The target is a MaoC-like domain-containing protein from Pseudomonadota.

Target sequence: MTFRYWFEDFKPGHVYEHGARRLEEREIIDFAREWDPQRYHVDPEAAKATPFGGLIASGWQSCGVAMRLMCDAYLNDSSCVGSPGIDEIRFLRPVRPGDTLRFRATVLDSAPSRSRAERGTVTFRWELLNQSGDVVLSMIGRQLYLRRPDVR

Starting binder sequence: ETIKIDAEEFVKELKEVYLKNTGEDDIEQVIEYVFPFIDVAVKIMRGKISEEEAEEEGFKIIEEEGVLKGAKPAVKKFVKKIQKEREEAQ

Computed backbone of the complex, before any changes:
Amino acid sequence: MTFRYWFEDFKPGHVYEHGARRLEEREIIDFAREWDPQRYHVDPEAAKATPFGGLIASGWQSCGVAMRLMCDAYLNDSSCVGSPGIDEIRFLRPVRPGDTLRFRATVLDSAPSRSRAERGTVTFRWELLNQSGDVVLSMIGRQLYLRRPDVR
Amino acid sequence: ETIKIDAEEFVKELKEVYLKNTGEDDIEQVIEYVFPFIDVAVKIMRGKISEEEAEEEGFKIIEEEGVLKGAKPAVKKFVKKIQKEREEAQ
Repeated sequence: MTFRYWFEDFKPGHVYEHGARRLEEREIIDFAREWDPQRYHVDPEAAKATPFGGLIASGWQSCGVAMRLMCDAYLNDSSCVGSPGIDEIRFLRPVRPGDTLRFRATVLDSAPSRSRAERGTVTFRWELLNQSGDVVLSMIGRQLYLRRPDVR
Repeated sequence: ETIKIDAEEFVKELKEVYLKNTGEDDIEQVIEYVFPFIDVAVKIMRGKISEEEAEEEGFKIIEEEGVLKGAKPAVKKFVKKIQKEREEAQ
């Protein structure tokens, strides 16, 4: 298989930015009804009475948006073979209907696997930024990538 | 469209400046200081500011962050690199 990005192509300080995606009220409500049906995620009128003052997206929907934009930015062009997990998720600001979200990935670290010579681990900070440039979601996580084959 | 920015050398240079000014070797903290400069780099790649304007914006970030004292040469190098990458991509 041929990929644009192999393990060796990710170095600390590499940045991928992609976007934007506008998040609409209908999709916020639809996601929340299935996965996170708290009143301020599903009911615009009830949300007005909360400290949020209006409907906000589930933080888990924000993670899904980040994942989709990550796939578009670099992940689907890469030798990624999974993730051992997310080290940190922070929901920093409310996401509201009509917000336009862009994605940024920054490589924090890369390390060859000591137990599997064919792959390595890349550690990222993943962010969503709104139309004002505010970070609304920040994650630190790891992904496993196949190393470039030795062509001989 | 995806904008790719190679800030590897800039991160190294900013880490050295940060270490000199604070005595700390904290890559995660240094990366936090890099983000405003990434925003400047995106503006360059999108043709929104000139090289000169980008340098001035980068210098203002340094003035706001005392721990980045001495980073102007690194900012100049980074801005010039990104401008060259934009020109080569056209």

Every structure described here, and every gain, loss or tie in binding, is computed rather than measured.

## Candidate 1: A7V

A7V is predicted to weaken binding greatly relative to the parent, meaning the best design so far, here the starting binder. Binder A7 sits in the loop just after strand 1 and forms a backbone-to-backbone hydrogen bond with target G13. It extends a row of similar bonds, from binder I3 to target E17 and from binder I5 to target V15, that pair the two chains as neighboring strands.

With valine, the binder cannot be placed reliably on the target, so there are no new contacts to explain the loss. The substitution is dropped.

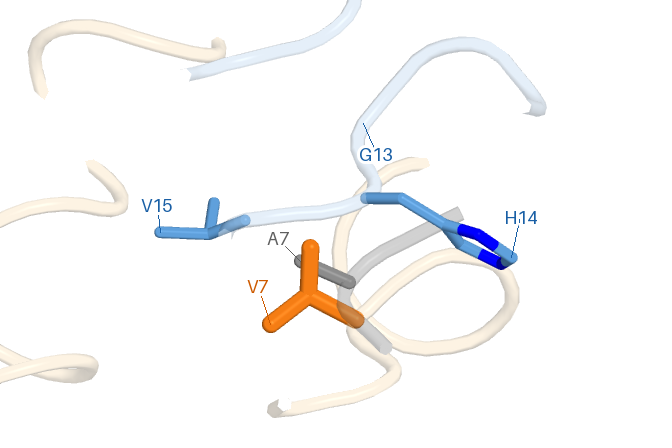
Binder substitution A7V beside target G13, H14 and V15, with the old side chain in gray, the new one in orange and target residues in blue. Dashes in these pictures mark polar contacts in a single prediction; the description keeps to bonds found in a majority of the models.

## Candidate 2: T2W

Following T2W, predicted affinity decreases relative to the parent. Binder T2, in the loop leading into strand 1, hydrogen bonds to target H18 and rests against target A73. Tryptophan removes the hydroxyl and adds a much larger ring system, so it may both forfeit the bond and crowd the site. This remains an inference because the candidate has no dependable bound structure. T2 stays.

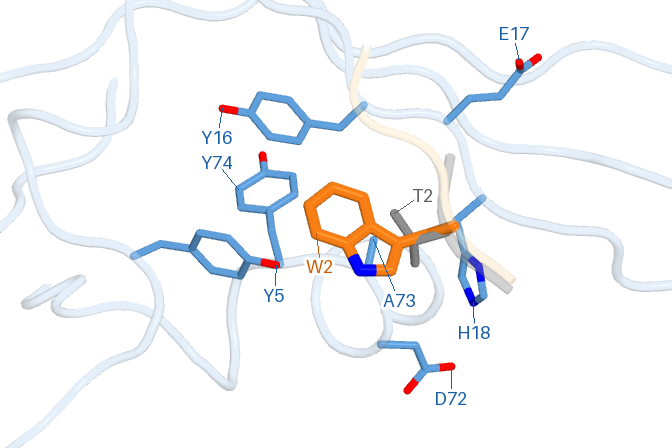
Binder substitution T2W with nearby target residues, including Y16, H18, D72 and A73.

## Candidate 3: A7P

The computed verdict on A7P is unfavorable for binding. Proline lacks an amide hydrogen and restricts the backbone's shape, either of which could disturb a loop that meets target G13 through a backbone hydrogen bond. The candidate's position on the target is too uncertain to confirm this, and the parent keeps A7.

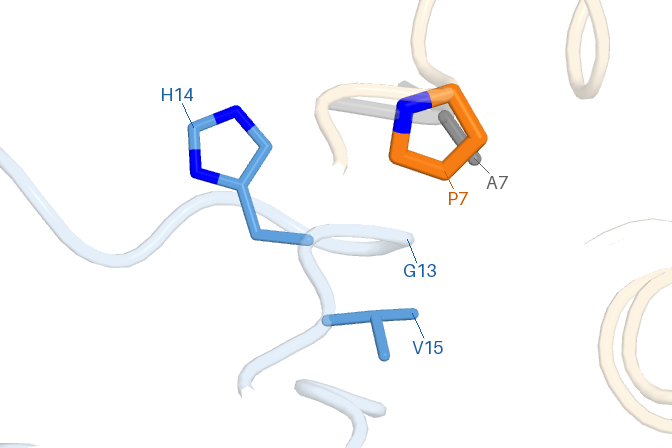
Binder substitution A7P alongside target G13, H14 and V15.

## Candidate 4: E1H

For E1H, binding is expected to hold at about the parent's level. The binder's first residue only grazes target E17, H18 and G19, whether it is glutamate or histidine. Removing a negative charge probably matters little at a chain end so loosely engaged. The substitution is not carried forward.

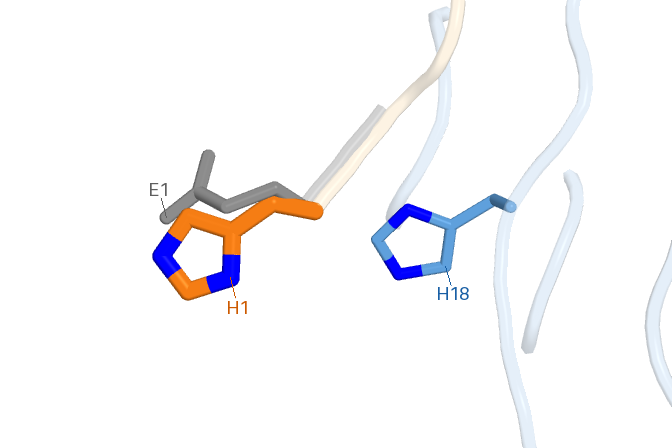
Binder substitution E1H near target H18.

## Candidate 5: K4I/D6L/E32Q

K4I/D6L/E32Q weakens predicted binding. On the parent's strand 1, K4 lies against target Y16 and D6 against target H14, while E32 on helix 2 forms a salt bridge with target R125.

The candidate makes both strand positions hydrophobic and removes the charge needed for the salt bridge. It yields no trustworthy arrangement of the complex, and the loss cannot be assigned to any one substitution. All three are dropped.

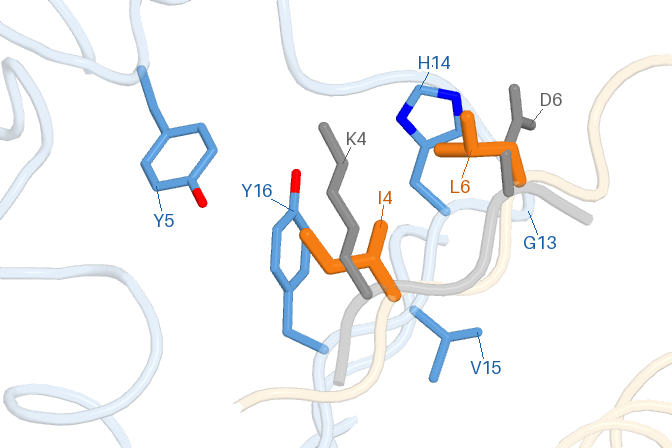
Binder substitutions K4I/D6L with target Y5 and the stretch from G13 to Y16.

## Candidate 6: D6S

Modelled affinity decreases with D6S. Serine keeps this strand position polar but is shorter than aspartate and uncharged, and the binder no longer settles into a clear placement. The parent's aspartate may suit neighboring target H14 through its reach or its charge. That would also fit the preceding result with leucine, although other substitutions were present there. The starting binder remains the parent.

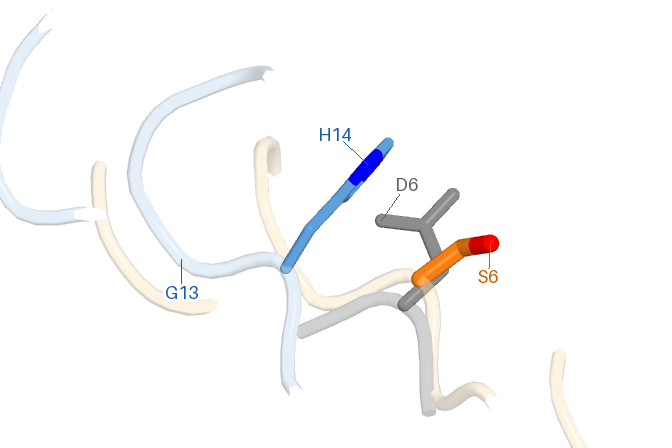
Binder substitution D6S next to target G13 and H14.

## Candidate 7: E1M/A7V/I31W

The prediction for E1M/A7V/I31W is strongly favorable. On binder helix 2, I31 contacts target L108, whereas the broad indole of W31 spans target G13, T106 and L108. Binder V7 keeps the backbone hydrogen bond to target G13 and now also packs against that residue. A glycine has no side chain, so it plausibly leaves room for both to approach. Binder M1, like the glutamate before it, only skims target E17, H18 and G19.

Elsewhere, binder F35 gains contact with target L108, and binder I38 with target R104. Binder E8 loses its packing against target K11, and binder K4 comes near the similarly charged target R4.

The wider coverage by W31 is a likely contributor, but this candidate does not separate the three substitutions. A7V was very damaging alone, so its effect appears to depend on the surrounding sequence. All three pass into the new parent.

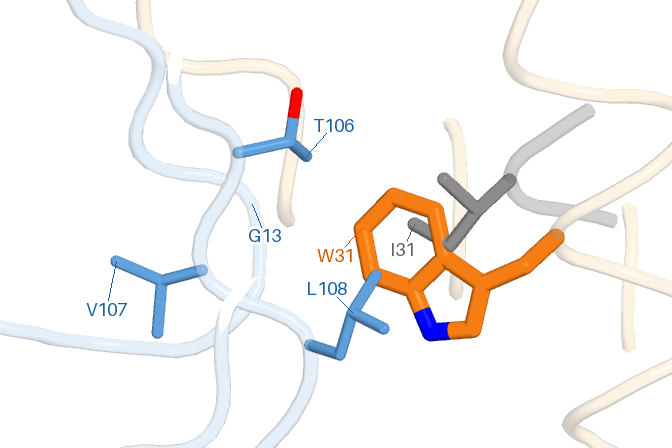
Binder substitution I31W with target G13, T106, V107 and L108.

## Candidate 8: E8Y/W31I/R46Y

With E8Y/W31I/R46Y, binding is expected to fall sharply. In the parent, E8 on helix 1 lightly brushes target P12 and G13, and W31 covers target G13, T106 and L108. Binder R46, on helix 2, forms a salt bridge with target E17 while lying near the positive target R102.

No reliable complex emerges for the candidate. Returning to I31 while keeping V7 recreates the pairing in candidate 1, which hints that V7 needs W31, but the removed salt bridge or the added tyrosines could also be responsible. The parent is retained.

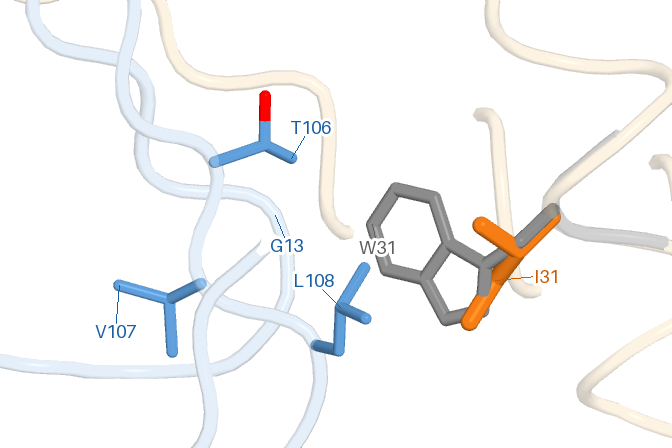
Binder substitution W31I, with the variant laid onto the parent's pose, beside target G13, T106, V107 and L108.

## Candidate 9: D6T/E32M/I38H

D6T/E32M/I38H is predicted to weaken binding severely. The parent's D6 contacts target H14, and its E32 now only just reaches target R125. Binder I38, on helix 2, nestles among target V15, R104 and T106.

A flat, polar histidine may fit poorly where isoleucine provides aliphatic packing, and position 6 has already been sensitive to replacement. With the bound geometry unresolved and three substitutions made together, neither explanation is established. None is kept.

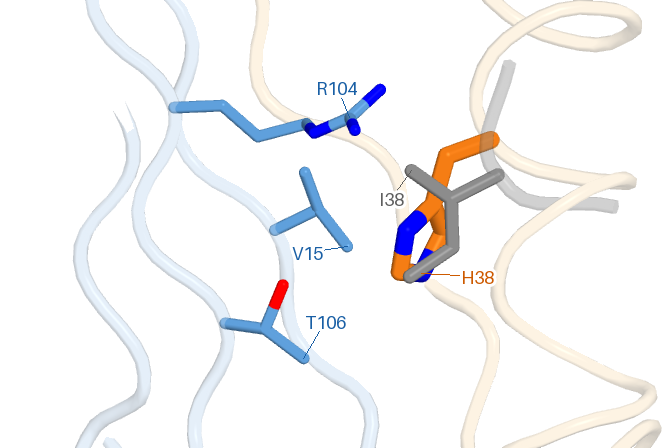
Binder substitution I38H among target V15, R104 and T106.

## Candidate 10: F35W

Relative to the parent, computed affinity decreases steeply after F35W. Binder F35 lies one helical turn from W31 and packs against target T106, L108 and R125. Tryptophan touches the same residues, while binder I38 loses contact with target T106.

The larger ring may shift how helix 2 sits, although so modest a change in contacts does not fully explain so large a loss. F35 stays.

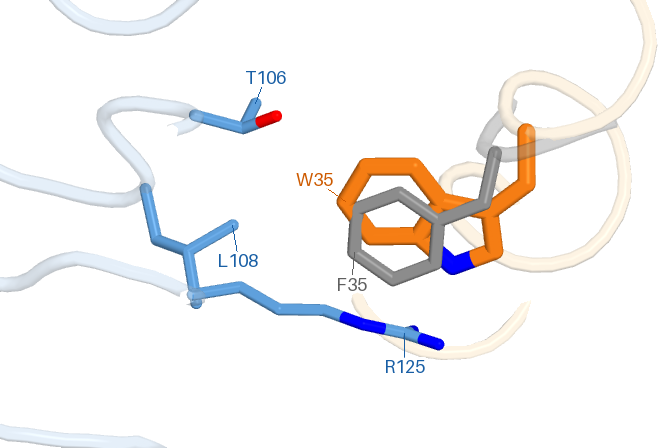
Binder substitution F35W against target T106, L108 and R125.

## Candidate 11: E8M/F35D/D39H

The computed effect of E8M/F35D/D39H on binding is strongly unfavorable. F35D replaces the ring lying on target T106, L108 and R125 with a short, charged side chain. D39H, a turn further along helix 2, removes the carboxylate that pairs with target R104. E8M alters a residue only marginally in touch with target P12 and G13.

The two helix 2 substitutions are the likelier causes on chemical grounds, but there is no dependable structure, and their effects are not separated. The parent is unchanged.

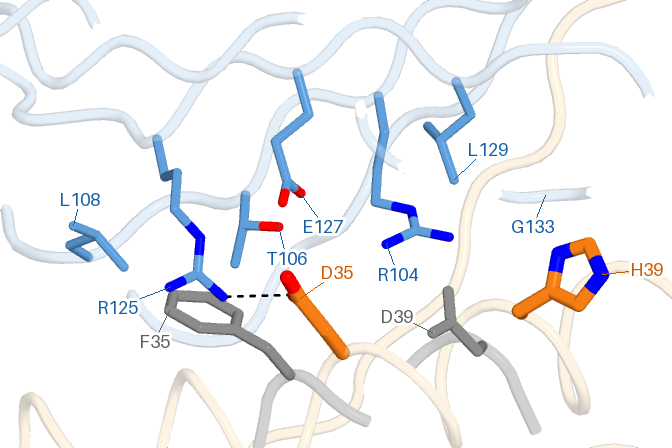
Binder substitutions F35D/D39H with surrounding target residues, including R104, T106, L108, R125 and E127.

## Candidate 12: F35E

For F35E, a large fall in binding is expected. The phenyl ring's packing against target T106, L108 and R125 disappears, and the new glutamate lies near another negative charge, target E127. Binder I38 also loses target T106, and binder R46 loses its salt bridge to target E17.

Binder V7 gains contact with target V15 and binder K4 is no longer close to target R4, but these changes evidently do not compensate. Lost packing and charge repulsion are plausible causes. Together with F35W, the result suggests that both size and nonpolar character matter here, and F35 is kept.

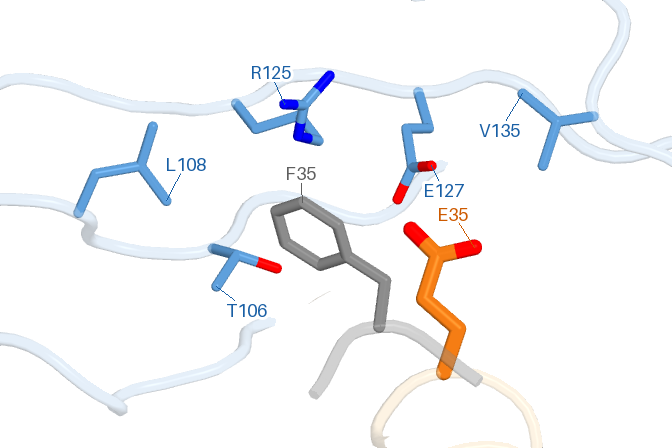
Binder substitution F35E with target T106, L108, R125, E127 and V135.

## Candidate 13: E28K

E28K strengthens predicted binding. Position 28 is on binder helix 2, and neither glutamate nor lysine makes a persistent contact with the target, so the contacts do not explain the gain. The charge reversal might act through longer-range electrostatics or through the binder's own fold. K28 joins M1, V7 and W31 in the new parent.

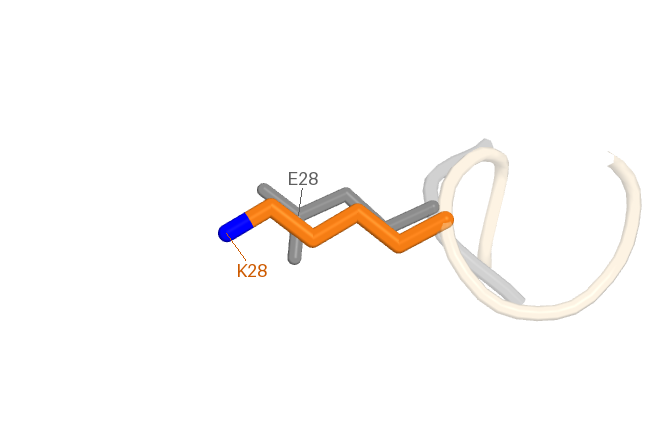
Binder substitution E28K, with no target residue close enough to be drawn.

## Candidate 14: W31Q

Following W31Q, predicted affinity decreases greatly. Glutamine can form hydrogen bonds, but it lacks the wide, flat surface that tryptophan lays across target G13, T106 and L108, and the binder's placement becomes uncertain. Because this substitution is made alone, it directly supports the importance of W31 in this parent, probably through that packing. W31 is retained.

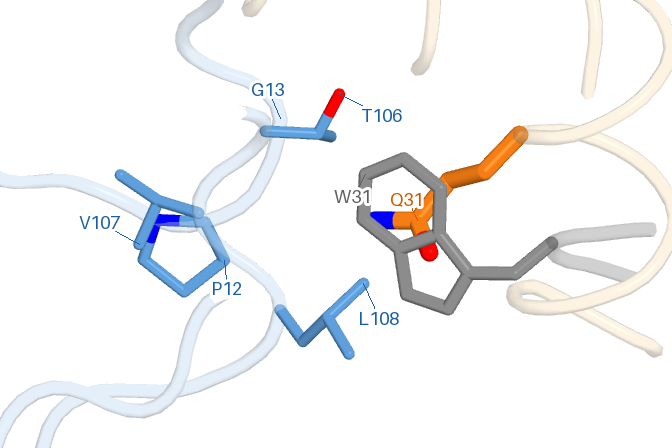
Binder substitution W31Q beside target P12, G13, T106, V107 and L108.

## Candidate 15: V42S

The modelled effect of V42S on binding is favorable. Binder V42, on helix 2, presses a nonpolar side chain against target E17. Serine hydrogen bonds to it instead, which likely suits the carboxylate better.

Other contacts shift too. Binder I5 gains packing against target V15, binder W31 exchanges contact with target G13 for target P12, and the salt bridge from binder E32 to target R125, present in this parent, is lost. That bridge therefore seems dispensable. S42 is carried forward into the new parent.

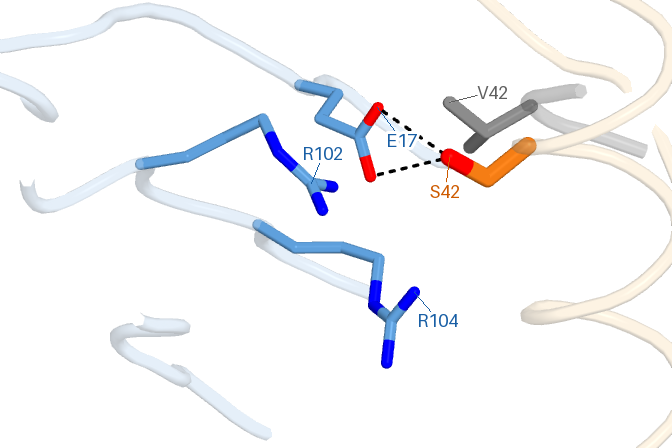
Binder substitution V42S with target E17, R102 and R104.

## Candidate 16: E8K

With E8K, binding is expected to stay about the same. In this parent, E8 on helix 1 rests against target K11, whereas lysine makes only glancing contact with target K11, P12 and G13. Packing is also lost between binder D6 and target H14, and between binder W31 and target P12. The tolerance of a charge reversal suggests that position 8 contributes little, and that those two contacts are not essential in themselves. The parent keeps E8.

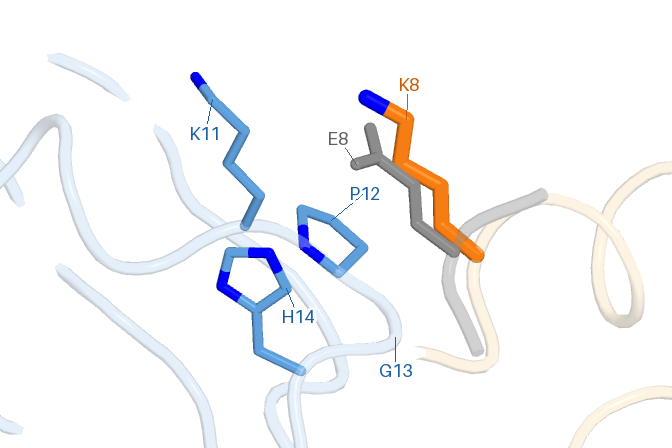
Binder substitution E8K near target K11, P12, G13 and H14.

## The resulting design

The best design overall is candidate 15, which carries E1M/A7V/E28K/I31W/V42S and is predicted to bind far better than the starting binder.

Final binder sequence: MTIKIDVEEFVKELKEVYLKNTGEDDIKQVWEYVFPFIDVASKIMRGKISEEEAEEEGFKIIEEEGVLKGAKPAVKKFVKKIQKEREEAQ

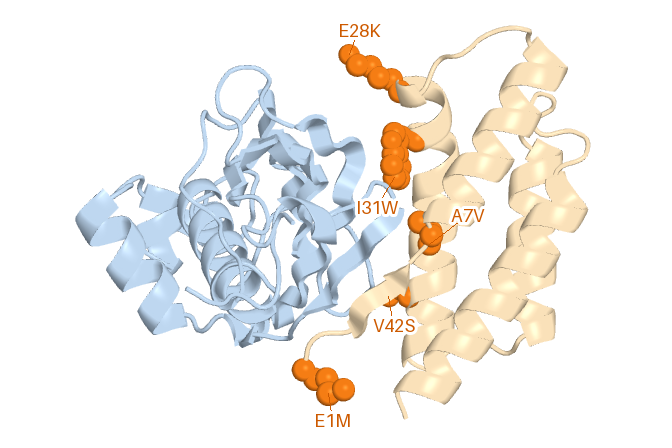
The whole final complex, with the target in pale blue, the binder in pale orange and side chains that differ from the start as orange spheres.

## What this target wants from a binder

The predictions favor a binder that pairs a strand with the target's G13 to E17 strand and lays a helix across the adjoining surface. Binder positions 3, 5 and 7 supply the backbone hydrogen bonds. Beside them, threonine at 2 is preferred to tryptophan, and aspartate at 6 to serine. Proline is disfavored at 7, and valine there fares well only in designs that also carry M1 and W31.

On the binder helix, the favored nonpolar patch has tryptophan at 31 and phenylalanine at 35. In the final model, W31 covers target P12, T106, V107 and L108 and hydrogen bonds to the L108 backbone, while F35 lies against target L108 and R125. Further along, a small hydrogen-bonding serine is favored at 42, facing target E17. Binder I38 packs among target V15, R104 and T106, and binder D39 and R46 form salt bridges with target R104 and E17, respectively. These three seem worth keeping, though each was replaced only alongside other substitutions.

Lysine at binder position 28 is favored without an evident contact, and positions 1 and 8 tolerate the single substitutions tried. On the helix, the predictions argue most clearly against trading W31 for a smaller polar residue and against making position 35 either bulkier or acidic.